The target is Stage V sporulation protein G from Nitrospina sp.

Target sequence: MEITAIKIFPFEPGGLQKNLKAYAEITVDDALILKGIKIFEKENGGIFITYPAIQGKDQTFHDIVIPTNPNIKKQIRDAIVEVYKKTRK

Starting minibinder sequence: NKNYSYRELYDMVYYIDFITMLAVNGGKVSDEQKRRYYAAWAIINQYSDDEIDRAMDKGAAEQ

A model of the two together, with the target as the first chain:
Amino acid sequence: MEITAIKIFPFEPGGLQKNLKAYAEITVDDALILKGIKIFEKENGGIFITYPAIQGKDQTFHDIVIPTNPNIKKQIRDAIVEVYKKTRK
Amino acid sequence: NKNYSYRELYDMVYYIDFITMLAVNGGKVSDEQKRRYYAAWAIINQYSDDEIDRAMDKGAAEQ
């Protein structure tokens, strides 16, 4: 699996969404675009991302995008965060 | 003191995402939702990026 494109779309923060800084899209193997990835900054400057998920009837959350192993999951996160940090300056 | 399971952290991160997207889409956020949202942020801010990443990985596996 290869990430063949990464696009970052800065978000203008305000109100409750002040910590949401950007949306991200990745293209996988020049074949699929994964949309709806969100980039959050913590108050200490730390960064985490969220994948698209759905909320079940019991208000629990269920992934709809599931990287099949930890190395691929880390690869996707690290690639997105690296591009985000380069473009937010 | 860090007392939360990986699944609990996973759910807090996605609750943050859920309330954020509700606000982005112009939805109404109740006072109870705001309290839970800020409580989730207070907890998440205590963890390192690596700990959150690990929780997102291992917490998802518990669903």

All structures and outcomes described here are computed, and none is measured.

## Variant 1: F18Y and I52M

Substituting F18Y in the binder's first helix and I52M in its third is predicted to impair binding. Y18 rests against target F61 just as the phenylalanine does, but M52 gives up the isoleucine's packing against target F48 and only grazes K42. That lost hydrophobic contact is a plausible cause, although the substitutions cannot be judged separately. The starting design remains the baseline.

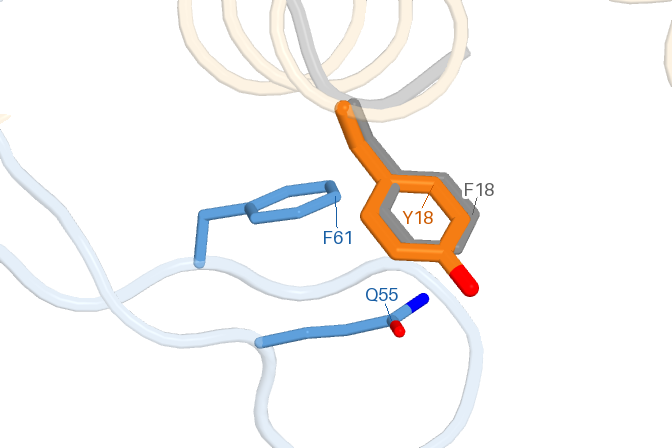
F18Y beside target Q55 and F61, with the old side chain in gray, the new one in orange and target residues in blue. Here and below, any dashes link polar atoms that lie close in one sampled model; some don't hold up in repeat predictions, and the text doesn't count them.

## Variant 2: Y14D and I16F

With Y14D and I16F, both in helix 1, the design is less likely to bind, by the model. In the baseline, Y14 lies against target T50, A53 and F61 and hydrogen-bonds to the Y51 backbone, while I16 meets target F40. The variant cannot be placed reliably. Aspartate may be too short for this surface, or phenylalanine too bulky beside F40.

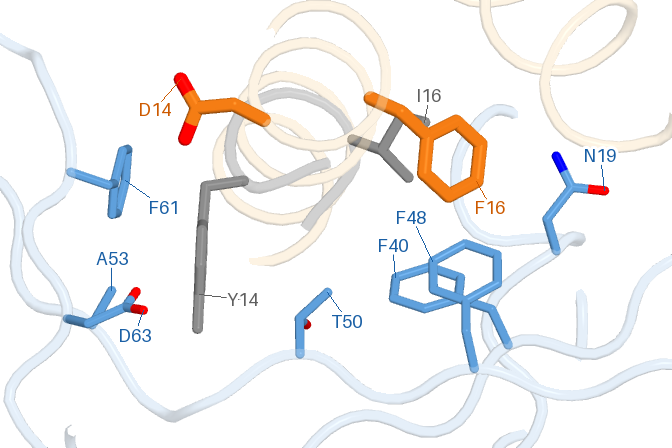
Y14D and I16F among target residues including F40, T50, A53, F61 and D63.

## Variant 3: Y10I and I52V

Pairing Y10I in helix 1 with I52V in helix 3 is predicted to impair binding. Y10 touches target F61 and hydrogen-bonds to D63, whereas the shorter, nonpolar isoleucine finds no lasting partner. Binder R7 and Y14 also lose their bonds to the target backbone, and V52 only brushes target K42 and F48. The pattern suggests a loosened first helix.

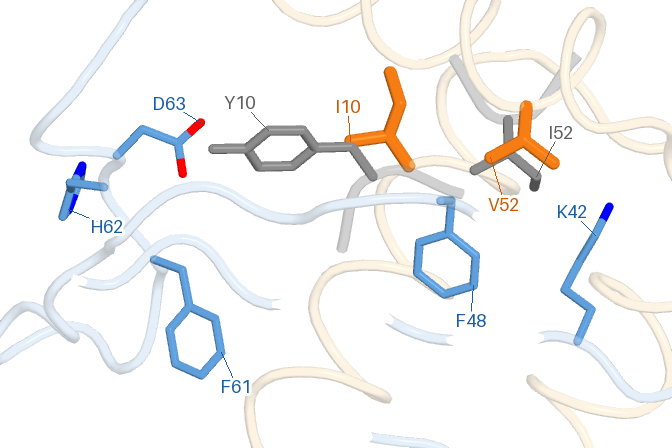
Y10I and I52V with target K42, F48, F61, H62 and D63.

## Variant 4: Y14V and T20L

The helix 1 substitutions Y14V and T20L make binding far less likely, by the model. No dependable pose emerges, leaving only the old contacts to reason from. Valine probably cannot span the target surface that Y14 covers, and its side chain cannot hydrogen-bond. T20 fits among target Q17, L20 and F40, where a larger leucine might be crowded.

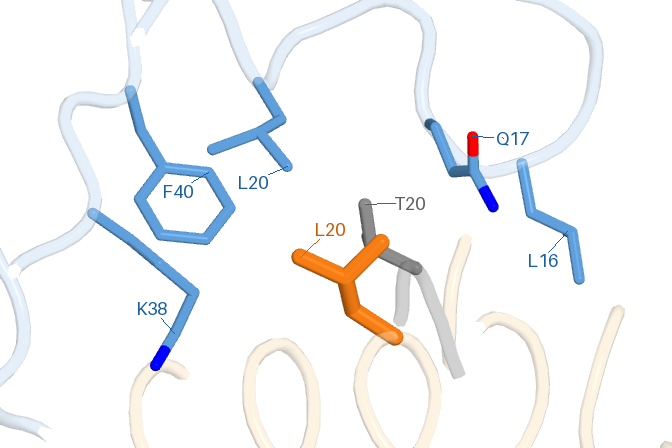
T20L with target L16, Q17, L20, K38 and F40.

## Variant 5: V24R

On its own, V24R near the end of helix 1 is predicted to impair binding. Arginine keeps the valine's contacts with target F11 and Q17 and adds a hydrogen bond to target Y23, so the contacts do not explain the result. One possibility is that stripping water from the charged group costs more than the new bond returns.

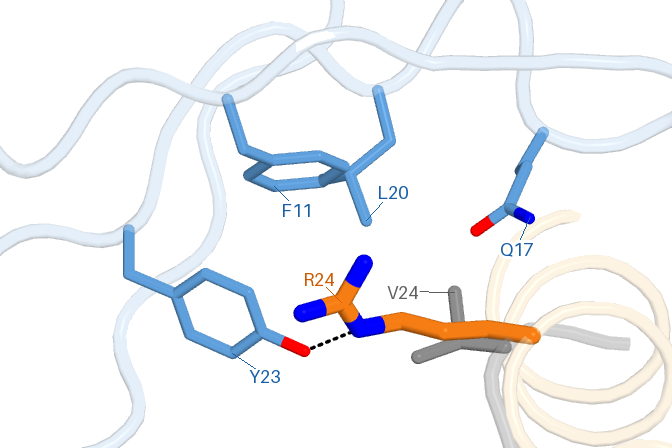
V24R near target F11, Q17, L20 and Y23.

## Variant 6: Y37E and D49E

Combining Y37E in helix 2 with D49E in helix 3 is predicted to impair binding severely. In the baseline, Y37 lies against target L16 and bonds to its backbone, while D49 forms a salt bridge with target K42 and a hydrogen bond to the I47 backbone. The variant's placement is uncertain. Glutamate lacks the ring at 37, and at 49 its extra length may misalign an otherwise conserved charge.

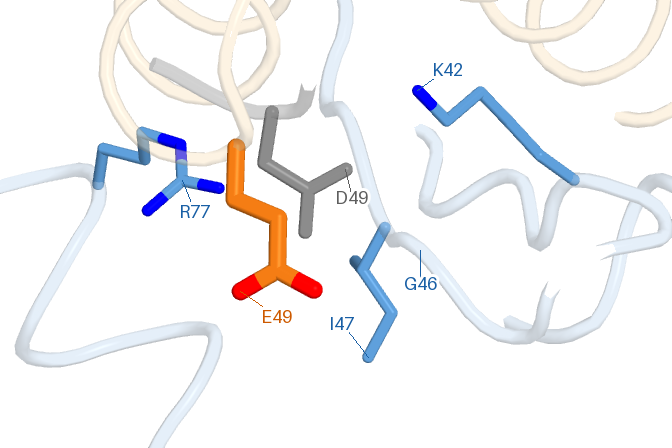
D49E, with the variant laid onto the baseline's pose, beside target K42, G46, I47 and R77.

## Variant 7: V13I

Predicted binding is essentially unchanged by V13I in helix 1. Valine and isoleucine both sit against target F48, which appears to accept either branched hydrophobic side chain. Elsewhere, binder D49 loses its packing with target I47 and binder Q63 its bond to target H62, at no evident cost. The substitution is not carried forward.

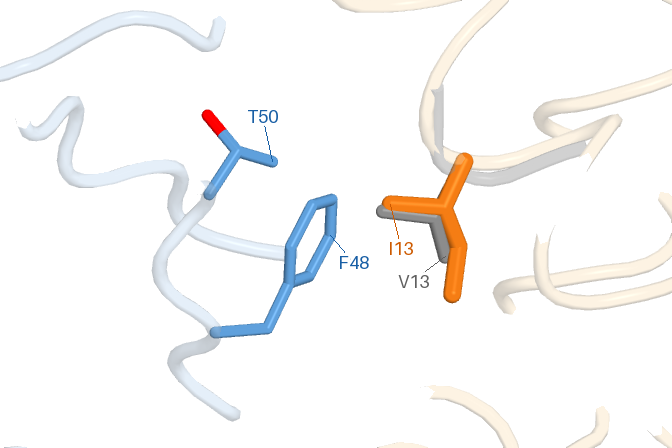
V13I next to target F48 and T50.

## Variant 8: I52V

With I52V alone, the design is about as likely to bind as the baseline, by the model. The smaller valine still reaches target F48 from helix 3, and binder D57 gains a salt bridge with target K73. This tolerance points to Y10I as the likelier problem in variant 3. The baseline keeps isoleucine.

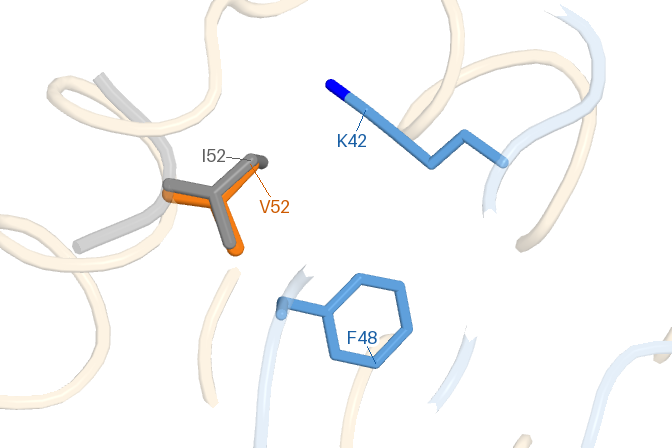
I52V beside target K42 and F48.

## Variant 9: Y38F and I44K

Together, Y38F and I44K in helix 2 are predicted to impair binding greatly. Y38 normally contacts target L16, and I44 lies at the fringe of target K42 and F48. With no trustworthy pose for the variant, the cause stays open: a lysine at 44 could repel target K42, but the missing hydroxyl at 38 may also matter.

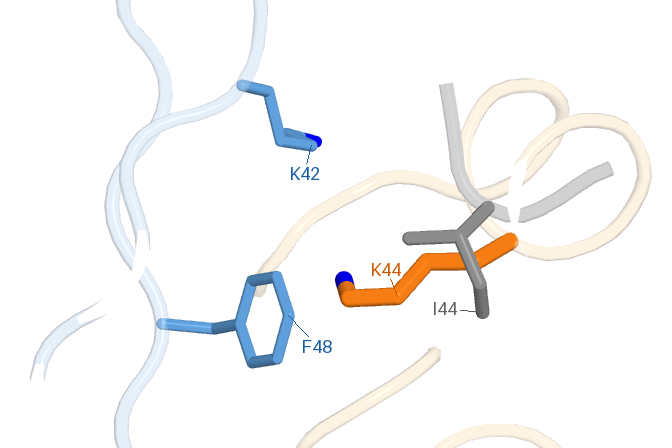
I44K with target K42 and F48.

## Variant 10: Y14R

The single substitution Y14R in helix 1 is predicted to improve binding greatly. Arginine preserves the tyrosine's hydrogen bond to the target Y51 backbone and its packing against A53 and F61, and it adds a salt bridge with target D63. Among other shifts, binder D57 pairs with target R77, while binder R7 and Y10 release target F61.

A long side chain with a positive tip seems to suit this site, covering the nonpolar surface while reaching the nearby acid. That reading also fits the poor results of the variants carrying aspartate or valine here. This variant becomes the baseline.

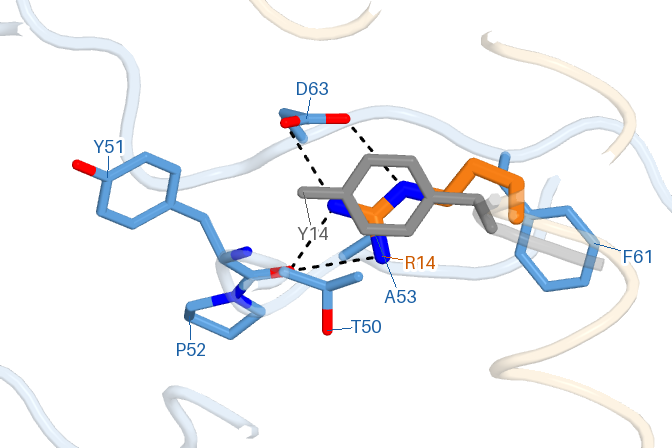
Y14R among target T50, Y51, P52, A53, F61 and D63.

## Variant 11: V24R

Added to the baseline that now carries R14, V24R is again predicted to impair binding. As before, arginine retains contact with target F11 and Q17 and hydrogen-bonds to target Y23. The contacts reveal no defect, but the same result in both backgrounds suggests that the compact, uncharged valine suits this spot better.

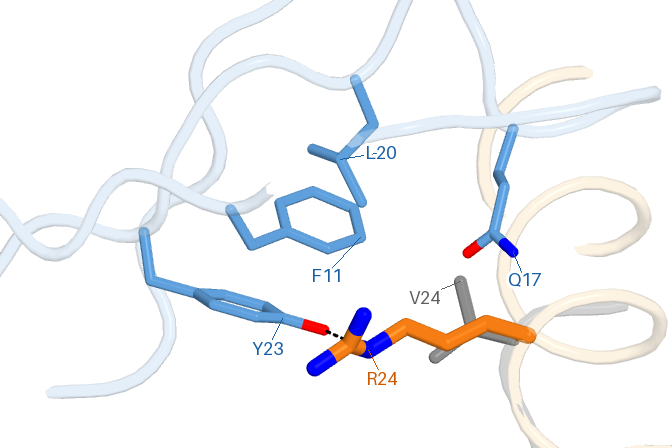
V24R alongside target F11, Q17, L20 and Y23.

## Variant 12: F18R and D53Y

F18R in helix 1 and D53Y in helix 3 make the design more likely to bind, by the model. R18 maintains the packing against target F61. Y53 gives up the aspartate's salt bridge with target R77, yet still lies against that residue and now reaches target F48 and bonds to the I47 backbone.

Binder M21 also spreads onto target A53 and F61, while R14 loses its contacts with target Y51 and A53. The tyrosine's wider reach may explain the gain, but neither substitution is tested alone. Both join Y14R in the baseline.

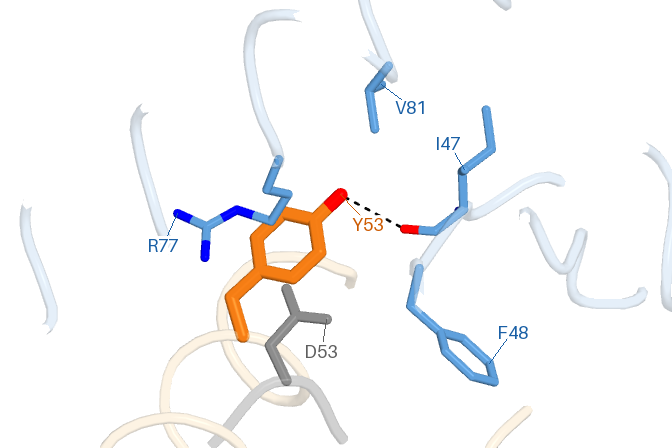
D53Y with target I47, F48, R77 and V81.

## Variant 13: A23Y and D57Q

By the model, binding is far less likely with A23Y in helix 1 and D57Q in helix 3. The new tyrosine keeps the alanine's contact with target L16 and adds Q17, and Q57 bonds to the backbone of target P70, which D57 only skims. However, binder L22 and K28 let go of target Q59, and binder N25 of target Q55. The local gains may come at the price of shifting the whole binder.

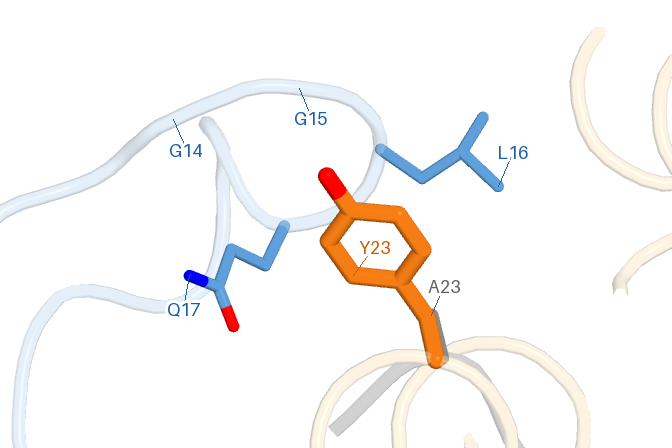
A23Y beside target G14, G15, L16 and Q17.

## Variant 14: R18Y and Q33N

R18Y in helix 1, together with Q33N in helix 2, is predicted to impair binding sharply. Tyrosine still meets target F61, but asparagine, a methylene shorter than glutamine, loses the hydrogen bond to target Q59. Binder M21 and L22 also shed packing in this region. Either substitution could be responsible, since tyrosine at 18 also appears in the unfavorable variant 1.

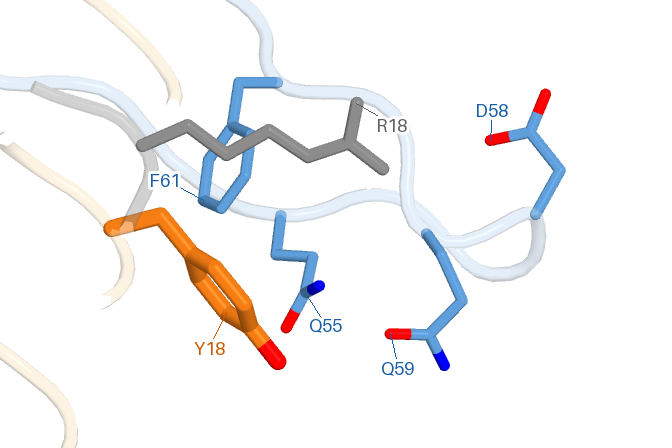
R18Y near target Q55, D58, Q59 and F61.

## Variant 15: Y37W and D57N

A design carrying Y37W in helix 2 and D57N in helix 3 is much less likely to bind, by the model. Tryptophan stays against target L16 but lacks the tyrosine's bond to its backbone. N57 gains a hydrogen bond to target K73, while binder Y53 leaves target I47 and F48 and bonds to the P70 backbone. Disturbances at both sites may contribute.

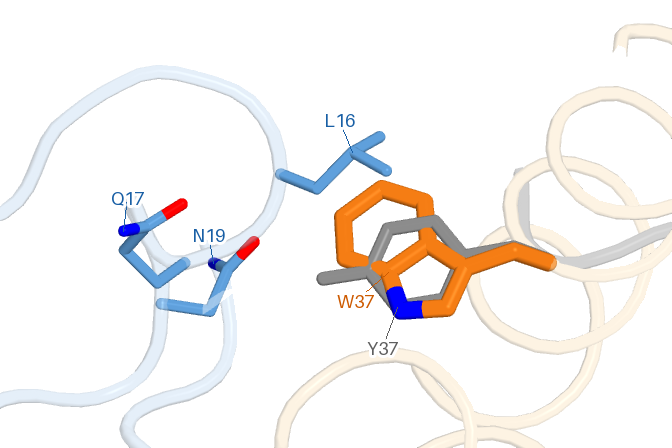
Y37W with target L16, Q17 and N19.

## Variant 16: D49G and I52Q

The helix 3 pair D49G and I52Q is predicted to impair binding strongly. Glycine forfeits the aspartate's salt bridge with target K42 and its bond to the I47 backbone, and may also make the helix less stable. Q52 engages target K42 and F48 more closely than the isoleucine does in this baseline, but apparently cannot compensate.

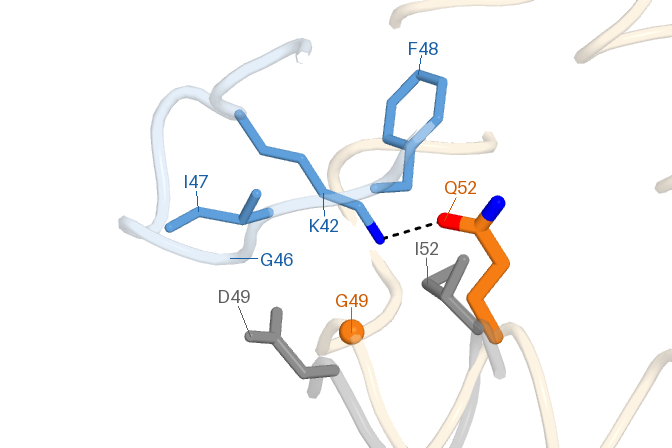
D49G and I52Q beside target K42, G46, I47 and F48.

## Variant 17: Y37W

Taken alone, Y37W is predicted to impair binding. Packing against target L16 persists, and the only contact lost is the hydrogen bond to that residue's backbone. The indole presumably cannot put a donor where the tyrosine hydroxyl sits. The penalty is smaller than in variant 15, suggesting that D57N adds to the damage there.

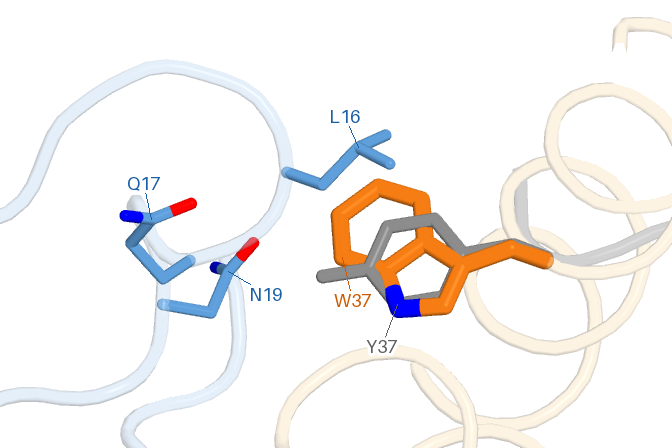
Y37W next to target L16, Q17 and N19.

## Variant 18: Y37L

Y37L leaves the design less likely to bind, by the model. Leucine also touches target L16 without bonding to its backbone, and binder L22, N25 and K28 lose contacts in the region of target Q55 and Q59. Since neither a larger nor a smaller hydrophobic residue matches tyrosine, its hydroxyl probably matters. The baseline keeps Y37.

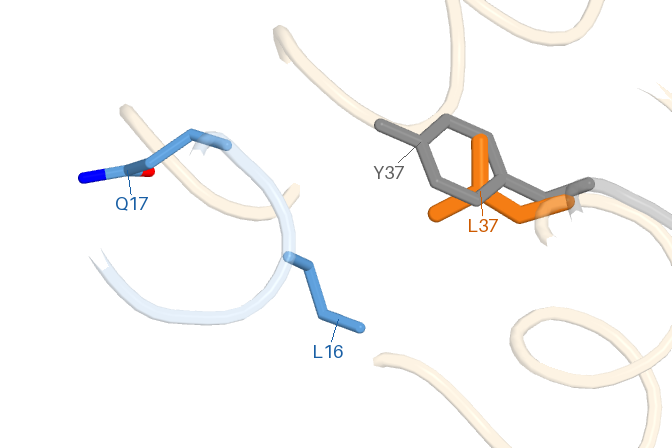
Y37L beside target L16 and Q17.

## The resulting design

The best design overall is variant 12, which carries Y14R, F18R and D53Y. By the model, it is far more likely to bind than the starting design, and its interface is predicted with confidence.

Final sequence: NKNYSYRELYDMVRYIDRITMLAVNGGKVSDEQKRRYYAAWAIINQYSDDEIYRAMDKGAAEQ

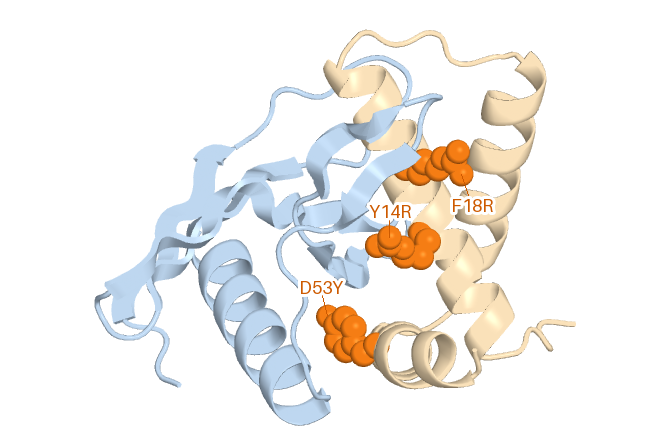
The whole final complex, with the target in pale blue, the binder in pale orange and the side chains introduced by Y14R, F18R and D53Y as orange spheres.

## What this target wants from a binder

The predictions most clearly favor arginine at binder position 14, pairing with target D63, and tyrosine at 37, which both covers target L16 and bonds to its backbone. They also favor the combination of arginine at 18, against target F61, and tyrosine at 53, reaching target I47, F48 and R77. Aspartate at 49, facing target K42, and glutamine at 33, facing target Q59, appear worth keeping, though that evidence comes only from paired substitutions.

The modelled hydrophobic center places binder V13, I16, T20 and W41 over target F40 and F48, with binder D17 pairing with target K38 alongside. W41 and D17 are never varied, so their importance is inferred from contacts alone. Positions 13 and 52 accept either valine or isoleucine in the starting design.

The predictions disfavor arginine at 24 and the tested replacements for tyrosine at 37. With less certainty, they argue against short side chains at 14, isoleucine at 10, tyrosine at 18 or 23, lysine at 44 and amides at 57. Across these variants, an added hydrogen bond is no assurance of better predicted binding, especially when established contacts elsewhere are lost.